Student: The target is a methylated-DNA--[protein]-cysteine S-methyltransferase, a DNA repair enzyme, from a Deltaproteobacteria bacterium.

Target sequence: MTRYQSKVNFPPIAGIEIEVSKLGLRRLILLPGEYFKKYKLSGSRTTLADNWCDKLDLVLEVETQLLEYLEGRRRSFSIPLDLDIGTDFQKRVWGILQEIPYGCYSTYKEIAKKAGKPHAARAVGNACAANPIPIIIPCHRVIRTDGRLGGYTSCVNAKKALLMLEGAI

Starting antibody Fv: VH: QVQLVQSGAEVKKPGASVKVSCKASGYDFTNLDMNWVRQAPGQGLEWIGWIDREDSETKYNEKFKGRVTMTRDTSISTAYMELSRLRSDDTAVYYCATEIWIYYINDDYWGQGTLVTVSS VL: DIQMTQSPSSLSASVGDRVTITCKASQNIDDVLAWFQQKPGKAPKALIYSAKRLQSGVPSRFSGSGSGTDFTLTISSLQPEDFATYYCQQQLSDSHTFGQGTKLEIK

Modelled complex:
């Protein structure tokens, strides 16, 4: 398992933590400014679990694509994902989330319908909250039926900023 | 660590109302959905409903619709369940419960229960 | 509403036995099912979430399996503290429902 932290400039997101496995990108954490300042990370890189060139290449590719996206220069990702930790229902929901285009949004109710479970909007919301790879699995593109952004979508409440970057709101 | 502490036992007459409280600590209350579950003596668990952490939207078991009201007061980290027009078969232990998702991991917390006795 | 049917409603077993409790949903709920343990006079405690995932602190002798409509809770080697009532709950639909419970007694 290889972990890597990088500084970014996209308020409220101040940093990212990237964790990869042999199968791909496993976890992405969006770090707020107060968290980043509290732990005082020097430079862009803090920890690598091993010296494997392929794992370092994947980490740097993930960092590159995320920075391009946050700078408004990328709209889609070509990163292999490791979602083995997800339940069958979670992986079904996360797969449907990945179909939501850049600059668009869907509702929890519509995702539930696409999952074949039209009365499961809250279970979909829980699956969105459990998303291990925000941005790349675009849980920020899911809102409530009444048009509210909804509550928690990741460890960092960056949902509004990401939707504004994409021009969806 | 999340802790849910409920109000004390109540004795009510048929036709009255009861309001049970559930005070949360050890976690940000504004991020807690609250479920209410009851258990009549010698019987199984029965889901009553939930109240949403963000906008206080509610969903009630149809059995209780029209008689149950769930509310919350974020300033004192407390959720409430009020049941009106009580009947003797509403005698039960009433629980508040919440679950928290951190990443893909689920955590589950319950209050100690509140015995409500409805007798004539 | 999605109905949950547990089987058996009660059983007796000895310490060291392998115990199996089943739960059937009236509709497909994928793996969105929890198992709870309740001892007399106590609040329920979650053992299993998402059909097969152990809650933190739950002994590995407990396991869950199943998807869709048929689910199983297994205790591989029964211990004295495992004598309790067990409930499944579907959490897929917004209107949650419990099974009727399975009482596990010592004998």

What is the site like?

Tutor: It spans helices, loops and a strand, mixing basic side chains with hydrophobic patches. All structures and outcomes here are computed, so each verdict on binding is a prediction, not a measurement. Numbering is sequential along each chain; H: and L: mark the antibody's heavy and light chains, and unprefixed residues are the target's.

Student: L:Leu92 rests against Phe89, Lys117 and Ala120. What does L:L92F do?

Tutor: It is a large predicted loss against the parent, our best design so far. No reliable pose emerges, perhaps because the ring is too bulky here.

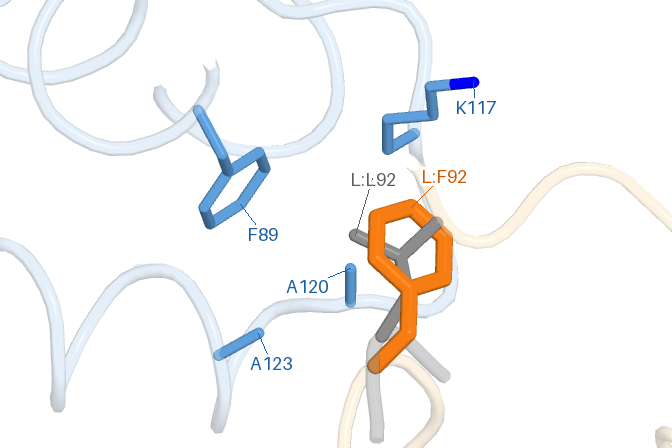
L:L92F beside Phe89, Lys117 and Ala120, with the old side chain gray, the new orange and target residues blue. Each close-up shows one of several predicted models, with close polar atoms joined by dashes; the text goes by what most predictions agree on, which may be fewer bonds.

Student: And H:D33S/H:Y103F/L:L92Y? H:Asp33 forms a salt bridge with Arg122, H:Tyr103 touches Arg27 and Pro132, and L:Leu92 sits as before.

Tutor: This candidate ranks far lower, with no dependable pose. Another ring at L:92 is suspect, but so is removing the acid.

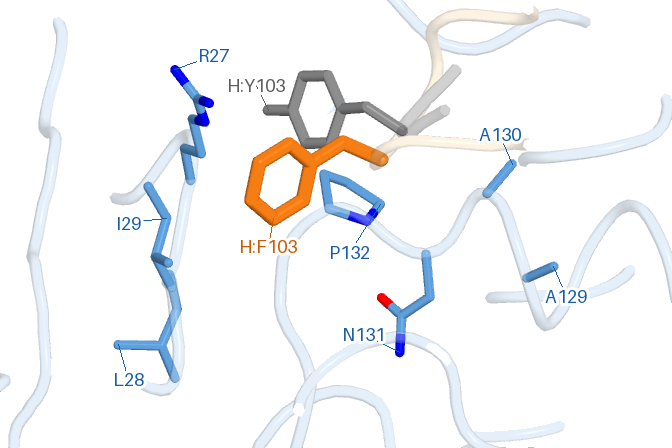
H:Y103F near Arg27, Ile29 and Pro132.

Student: What about H:D55L/L:D30S/L:D31N? H:Asp55 pairs with Arg144, L:Asp30 with Arg92 and Lys117, and L:Asp31 hydrogen-bonds to the backbone of Asp88 and Phe89.

Tutor: It is a much poorer predicted binder and cannot be placed confidently. Shedding so much negative charge against a basic surface may be responsible.

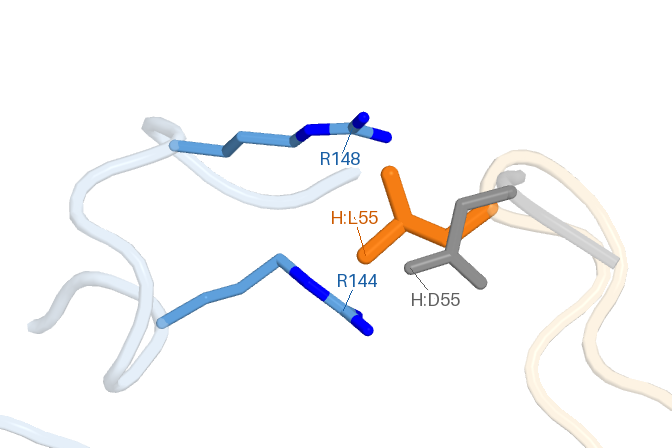
H:D55L laid onto the parent's pose, near Arg144 and Arg148.

Student: In H:M34I/L:Q91E, H:Met34 has no lasting contact and L:Gln91 only grazes Ala123. What happens?

Tutor: It ranks about level, so the parent stays. The replacements remain just as peripheral, which probably explains it.

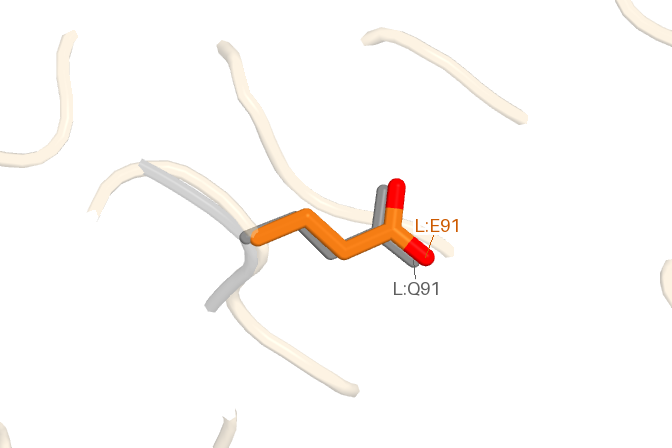
L:Q91E, with no target residue close enough to draw.

Student: How about H:N31L/L:D30I/L:R53V? H:Asn31 makes no stable contact, L:Asp30 touches Phe89 besides its salt bridges, and L:Arg53 bonds to the backbone of Ile85 and Gly86.

Tutor: That is a predicted gain, and it becomes the parent. L:Ile30 lies against Asp88, Phe89, Arg92 and Lys117, L:Val53 skims Thr87, and H:Leu31 stays clear. Isoleucine may suit the ring and the carbon stems of those basic residues, though no swap is isolated.

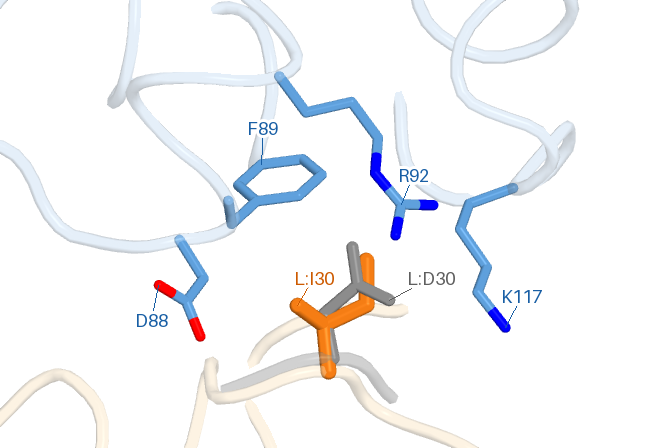
L:D30I among Asp88, Phe89, Arg92 and Lys117.

Student: H:Asp33 pairs with Arg122, H:Tyr104 touches Ile85, and L:Val32 touches Phe89. How does H:D33E/H:Y104A/L:V32Y fare?

Tutor: It is predicted to bind far worse and finds no convincing pose. A longer acid, a deleted ring or crowding at Phe89 could each contribute.

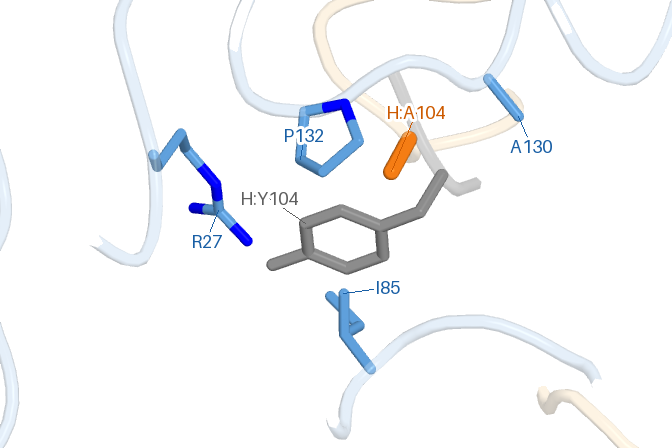
H:Y104A near Arg27, Ile85, Ala130 and Pro132.

Student: L:Ser95 has no persistent contact. What of L:S95L?

Tutor: It ranks higher and is carried forward. The leucine makes no persistent contact either, so the interface contacts leave this unexplained.

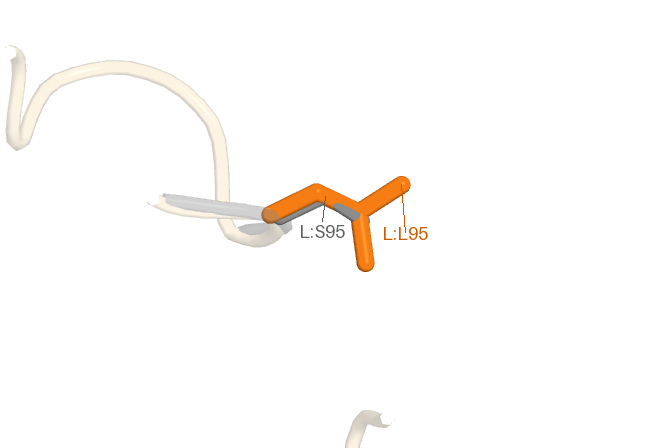
L:S95L, with no target residue near enough to show.

Student: And L:S50N, where the serine leans on Thr87?

Tutor: The prediction is essentially unchanged, and serine stays. Asparagine adds a hydrogen bond to Thr87, and H:Trp101 and H:Tyr103 gain contacts, without evident benefit. An exposed hydrogen bond may merely replace one with water.

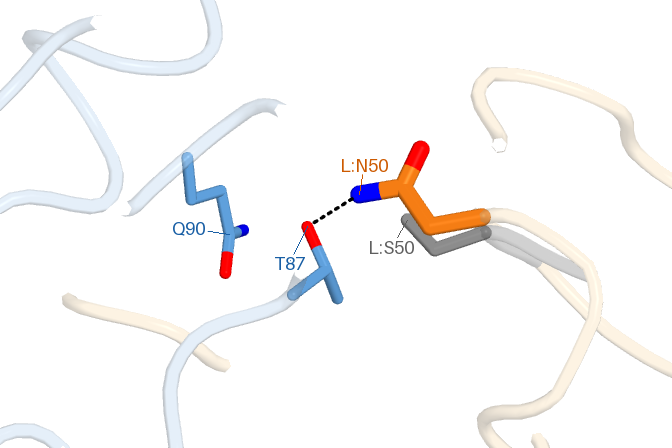
L:S50N beside Thr87 and Gln90.

Student: L:Ile30 meets Asp88, Phe89, Arg92 and Lys117. What does L:I30L change?

Tutor: It gives a poorer predicted binder. Leucine loses Asp88 while keeping the rest, suggesting that branching shape matters as well as hydrophobicity.

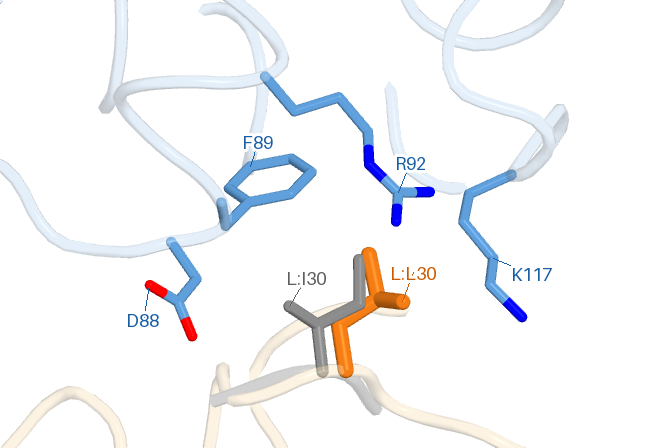
L:I30L among Asp88, Phe89, Arg92 and Lys117.

Student: For H:E54D/H:I105T, H:Glu54 touches Gly150 and bonds to Gly151's backbone, while H:Ile105 has no regular partner. What is the outcome?

Tutor: This is a better predicted binder and the new parent. H:Asp54 forms a salt bridge with Arg144, while H:Thr105 remains out of contact. H:Trp101 gains Ala129, and H:Tyr103 gains Pro132 and a bond to Leu30's backbone. Either the charge pair or a resettled CDR-H3 loop could account for it.

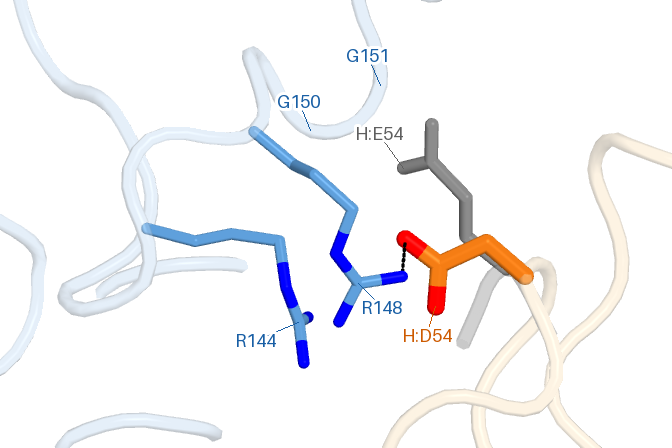
H:E54D near Arg144, Arg148, Gly150 and Gly151.

Student: L:Asp31 bonds to the backbone of Asp88 and Phe89, despite Asp88's like charge. What about L:D31Y?

Tutor: The predicted loss is large, leaving no trustworthy pose. A short carboxylate probably reaches those backbone groups in a way tyrosine cannot.

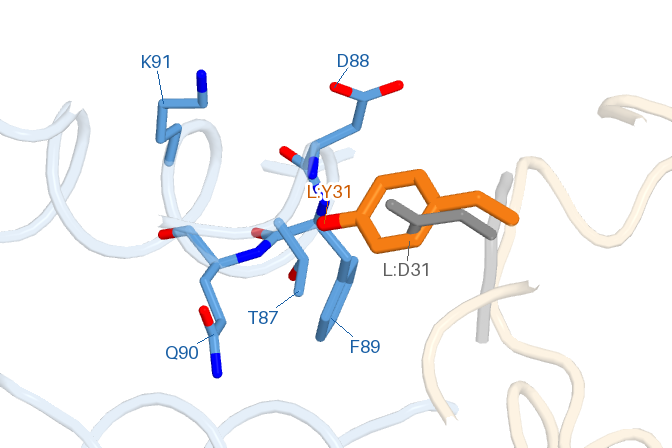
L:D31Y laid onto the parent's pose, near Thr87, Asp88 and Phe89.

Student: H:Tyr104 now nestles among Arg26, Arg27, Ile85, Gly86, Trp94 and Pro132, with hydrogen bonds to the backbone of Arg26, Asp82 and Ala130. L:Asp94 bonds to the backbone of His119, Ala121 and Arg122. How does H:Y104D/L:D94S do?

Tutor: It ranks much lower. H:Asp104 pairs with Arg27 but otherwise keeps only Ile85, and L:Ser94 just brushes His119. The new salt bridge apparently cannot repay the losses at both positions.

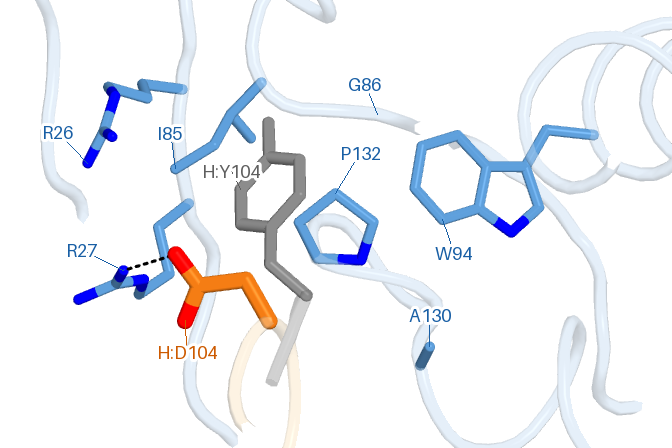
H:Y104D near Arg27, Ile85 and Trp94.

Student: And H:L31S/H:Y104R? H:Leu31 now touches Val156, and H:Tyr104 occupies that same pocket.

Tutor: It is predicted to bind worse. Serine lets go of Val156, and arginine keeps Ile85 but approaches the like-charged Arg26. H:Trp101 and H:Tyr103 also lose contacts, so the loop may be loosening.

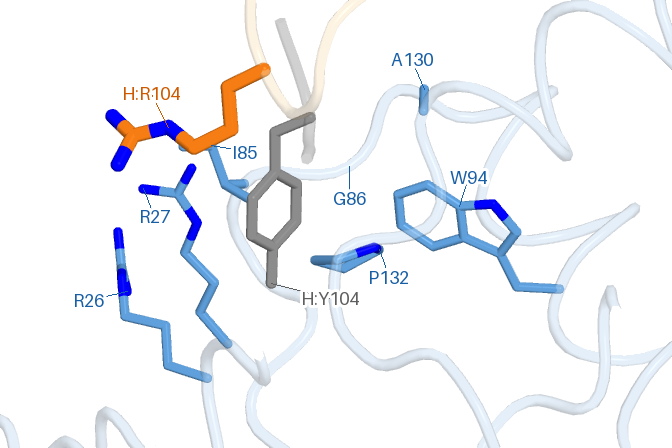
H:Y104R near Arg26, Ile85 and Trp94.

Student: H:Arg53 grazes Gly151 and Thr153, H:Ser56 hydrogen-bonds to Arg144, and L:Asp94 holds the backbone around Ala121. What comes of H:R53H/H:S56I/L:D94H?

Tutor: A large predicted loss. H:His53 remains marginal, H:Ile56 trades the Arg144 bond for contact with Arg148, and L:His94 retains only His119. The vanished hydrogen bonds are plausible causes, along with contacts lost by H:Tyr103 and H:Tyr104.

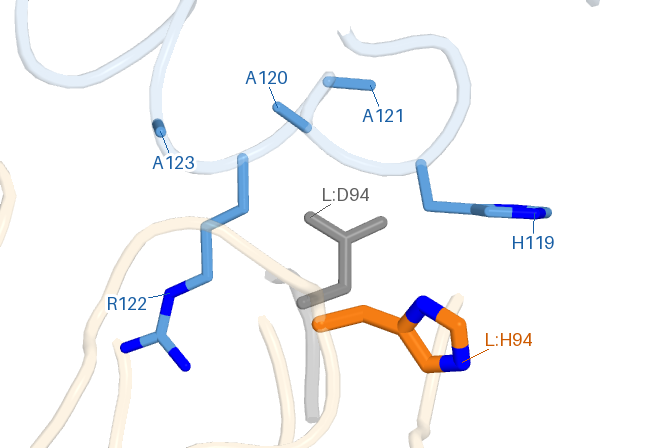
L:D94H beside His119, Ala121 and Arg122.

Student: What about H:Y104L alone, replacing the hydrogen-bonded ring beside Ile85 and Trp94?

Tutor: It ranks lower. Leucine still touches both but makes none of the hydrogen bonds, and H:Tyr103 loses Ile29, Leu30 and Pro134. This pocket seems to need tyrosine's size and hydroxyl, which would also fit the alanine, aspartate and arginine candidates.

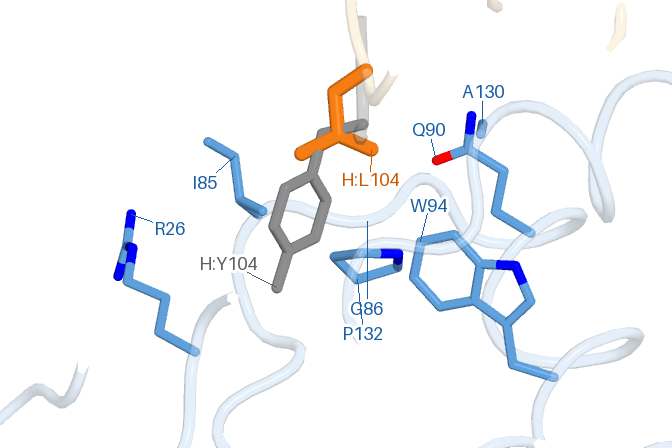
H:Y104L near Ile85, Trp94 and Pro132.

Student: H:Arg53 lightly touches Gly151 and Thr153, and L:Ile30 lies against Phe89, Arg92 and Lys117. And H:R53Y/L:I30R?

Tutor: It is a far poorer predicted binder, with no credible pose. Arginine beside Arg92 and Lys117 could be repelled, though the tyrosine may share the blame.

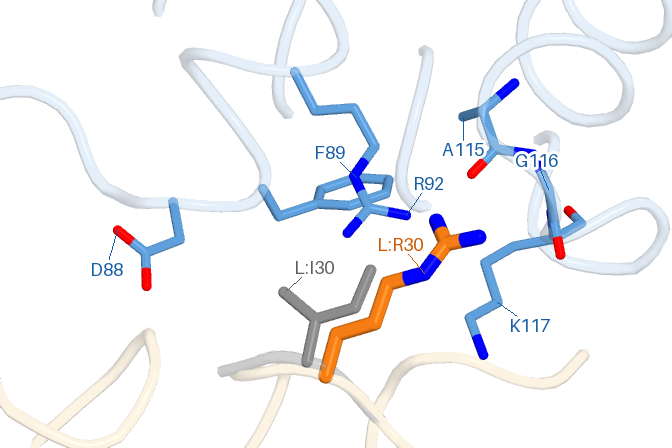
L:I30R laid onto the parent's pose, near Phe89, Arg92 and Lys117.

Student: Which design comes out best?

Tutor: The one carrying H:N31L/H:E54D/H:I105T/L:D30I/L:R53V/L:S95L. It is predicted to bind far better than the start, with a confidently modelled interface.

Its sequence is: VH: QVQLVQSGAEVKKPGASVKVSCKASGYDFTLLDMNWVRQAPGQGLEWIGWIDRDDSETKYNEKFKGRVTMTRDTSISTAYMELSRLRSDDTAVYYCATEIWIYYTNDDYWGQGTLVTVSS VL: DIQMTQSPSSLSASVGDRVTITCKASQNIIDVLAWFQQKPGKAPKALIYSAKVLQSGVPSRFSGSGSGTDFTLTISSLQPEDFATYYCQQQLSDLHTFGQGTKLEIK

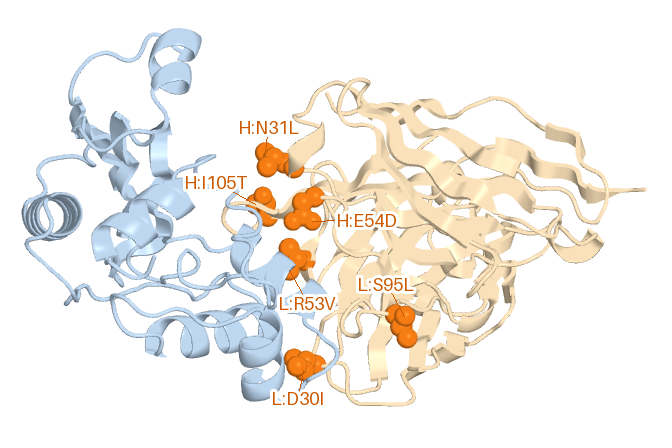
The final complex, target pale blue and binder pale orange, with side chains that differ from the start as orange spheres.

Student: So what does this target want from a binder?

Tutor: The predictions favor an aromatic CDR-H3: H:Tyr104 in the pocket by Ile85 and Trp94, H:Tyr103 against Ile29 and Pro132, and H:Trp101 on Ala129 and Ala130. Acids face the arginines, H:Asp33 at Arg122 and H:Asp52, H:Asp54 and H:Glu57 at Arg144, though none is tested alone.

Around Phe89 they favor aliphatic side chains, namely L:Ile30, L:Val32 and L:Leu92, with L:Asp31 and L:Asp94 bonding to the target's backbone. They argue against rings at L:31 or L:92, leucine at L:30 and replacing H:Tyr104, and, less directly, against positive charge beside the target's basic residues.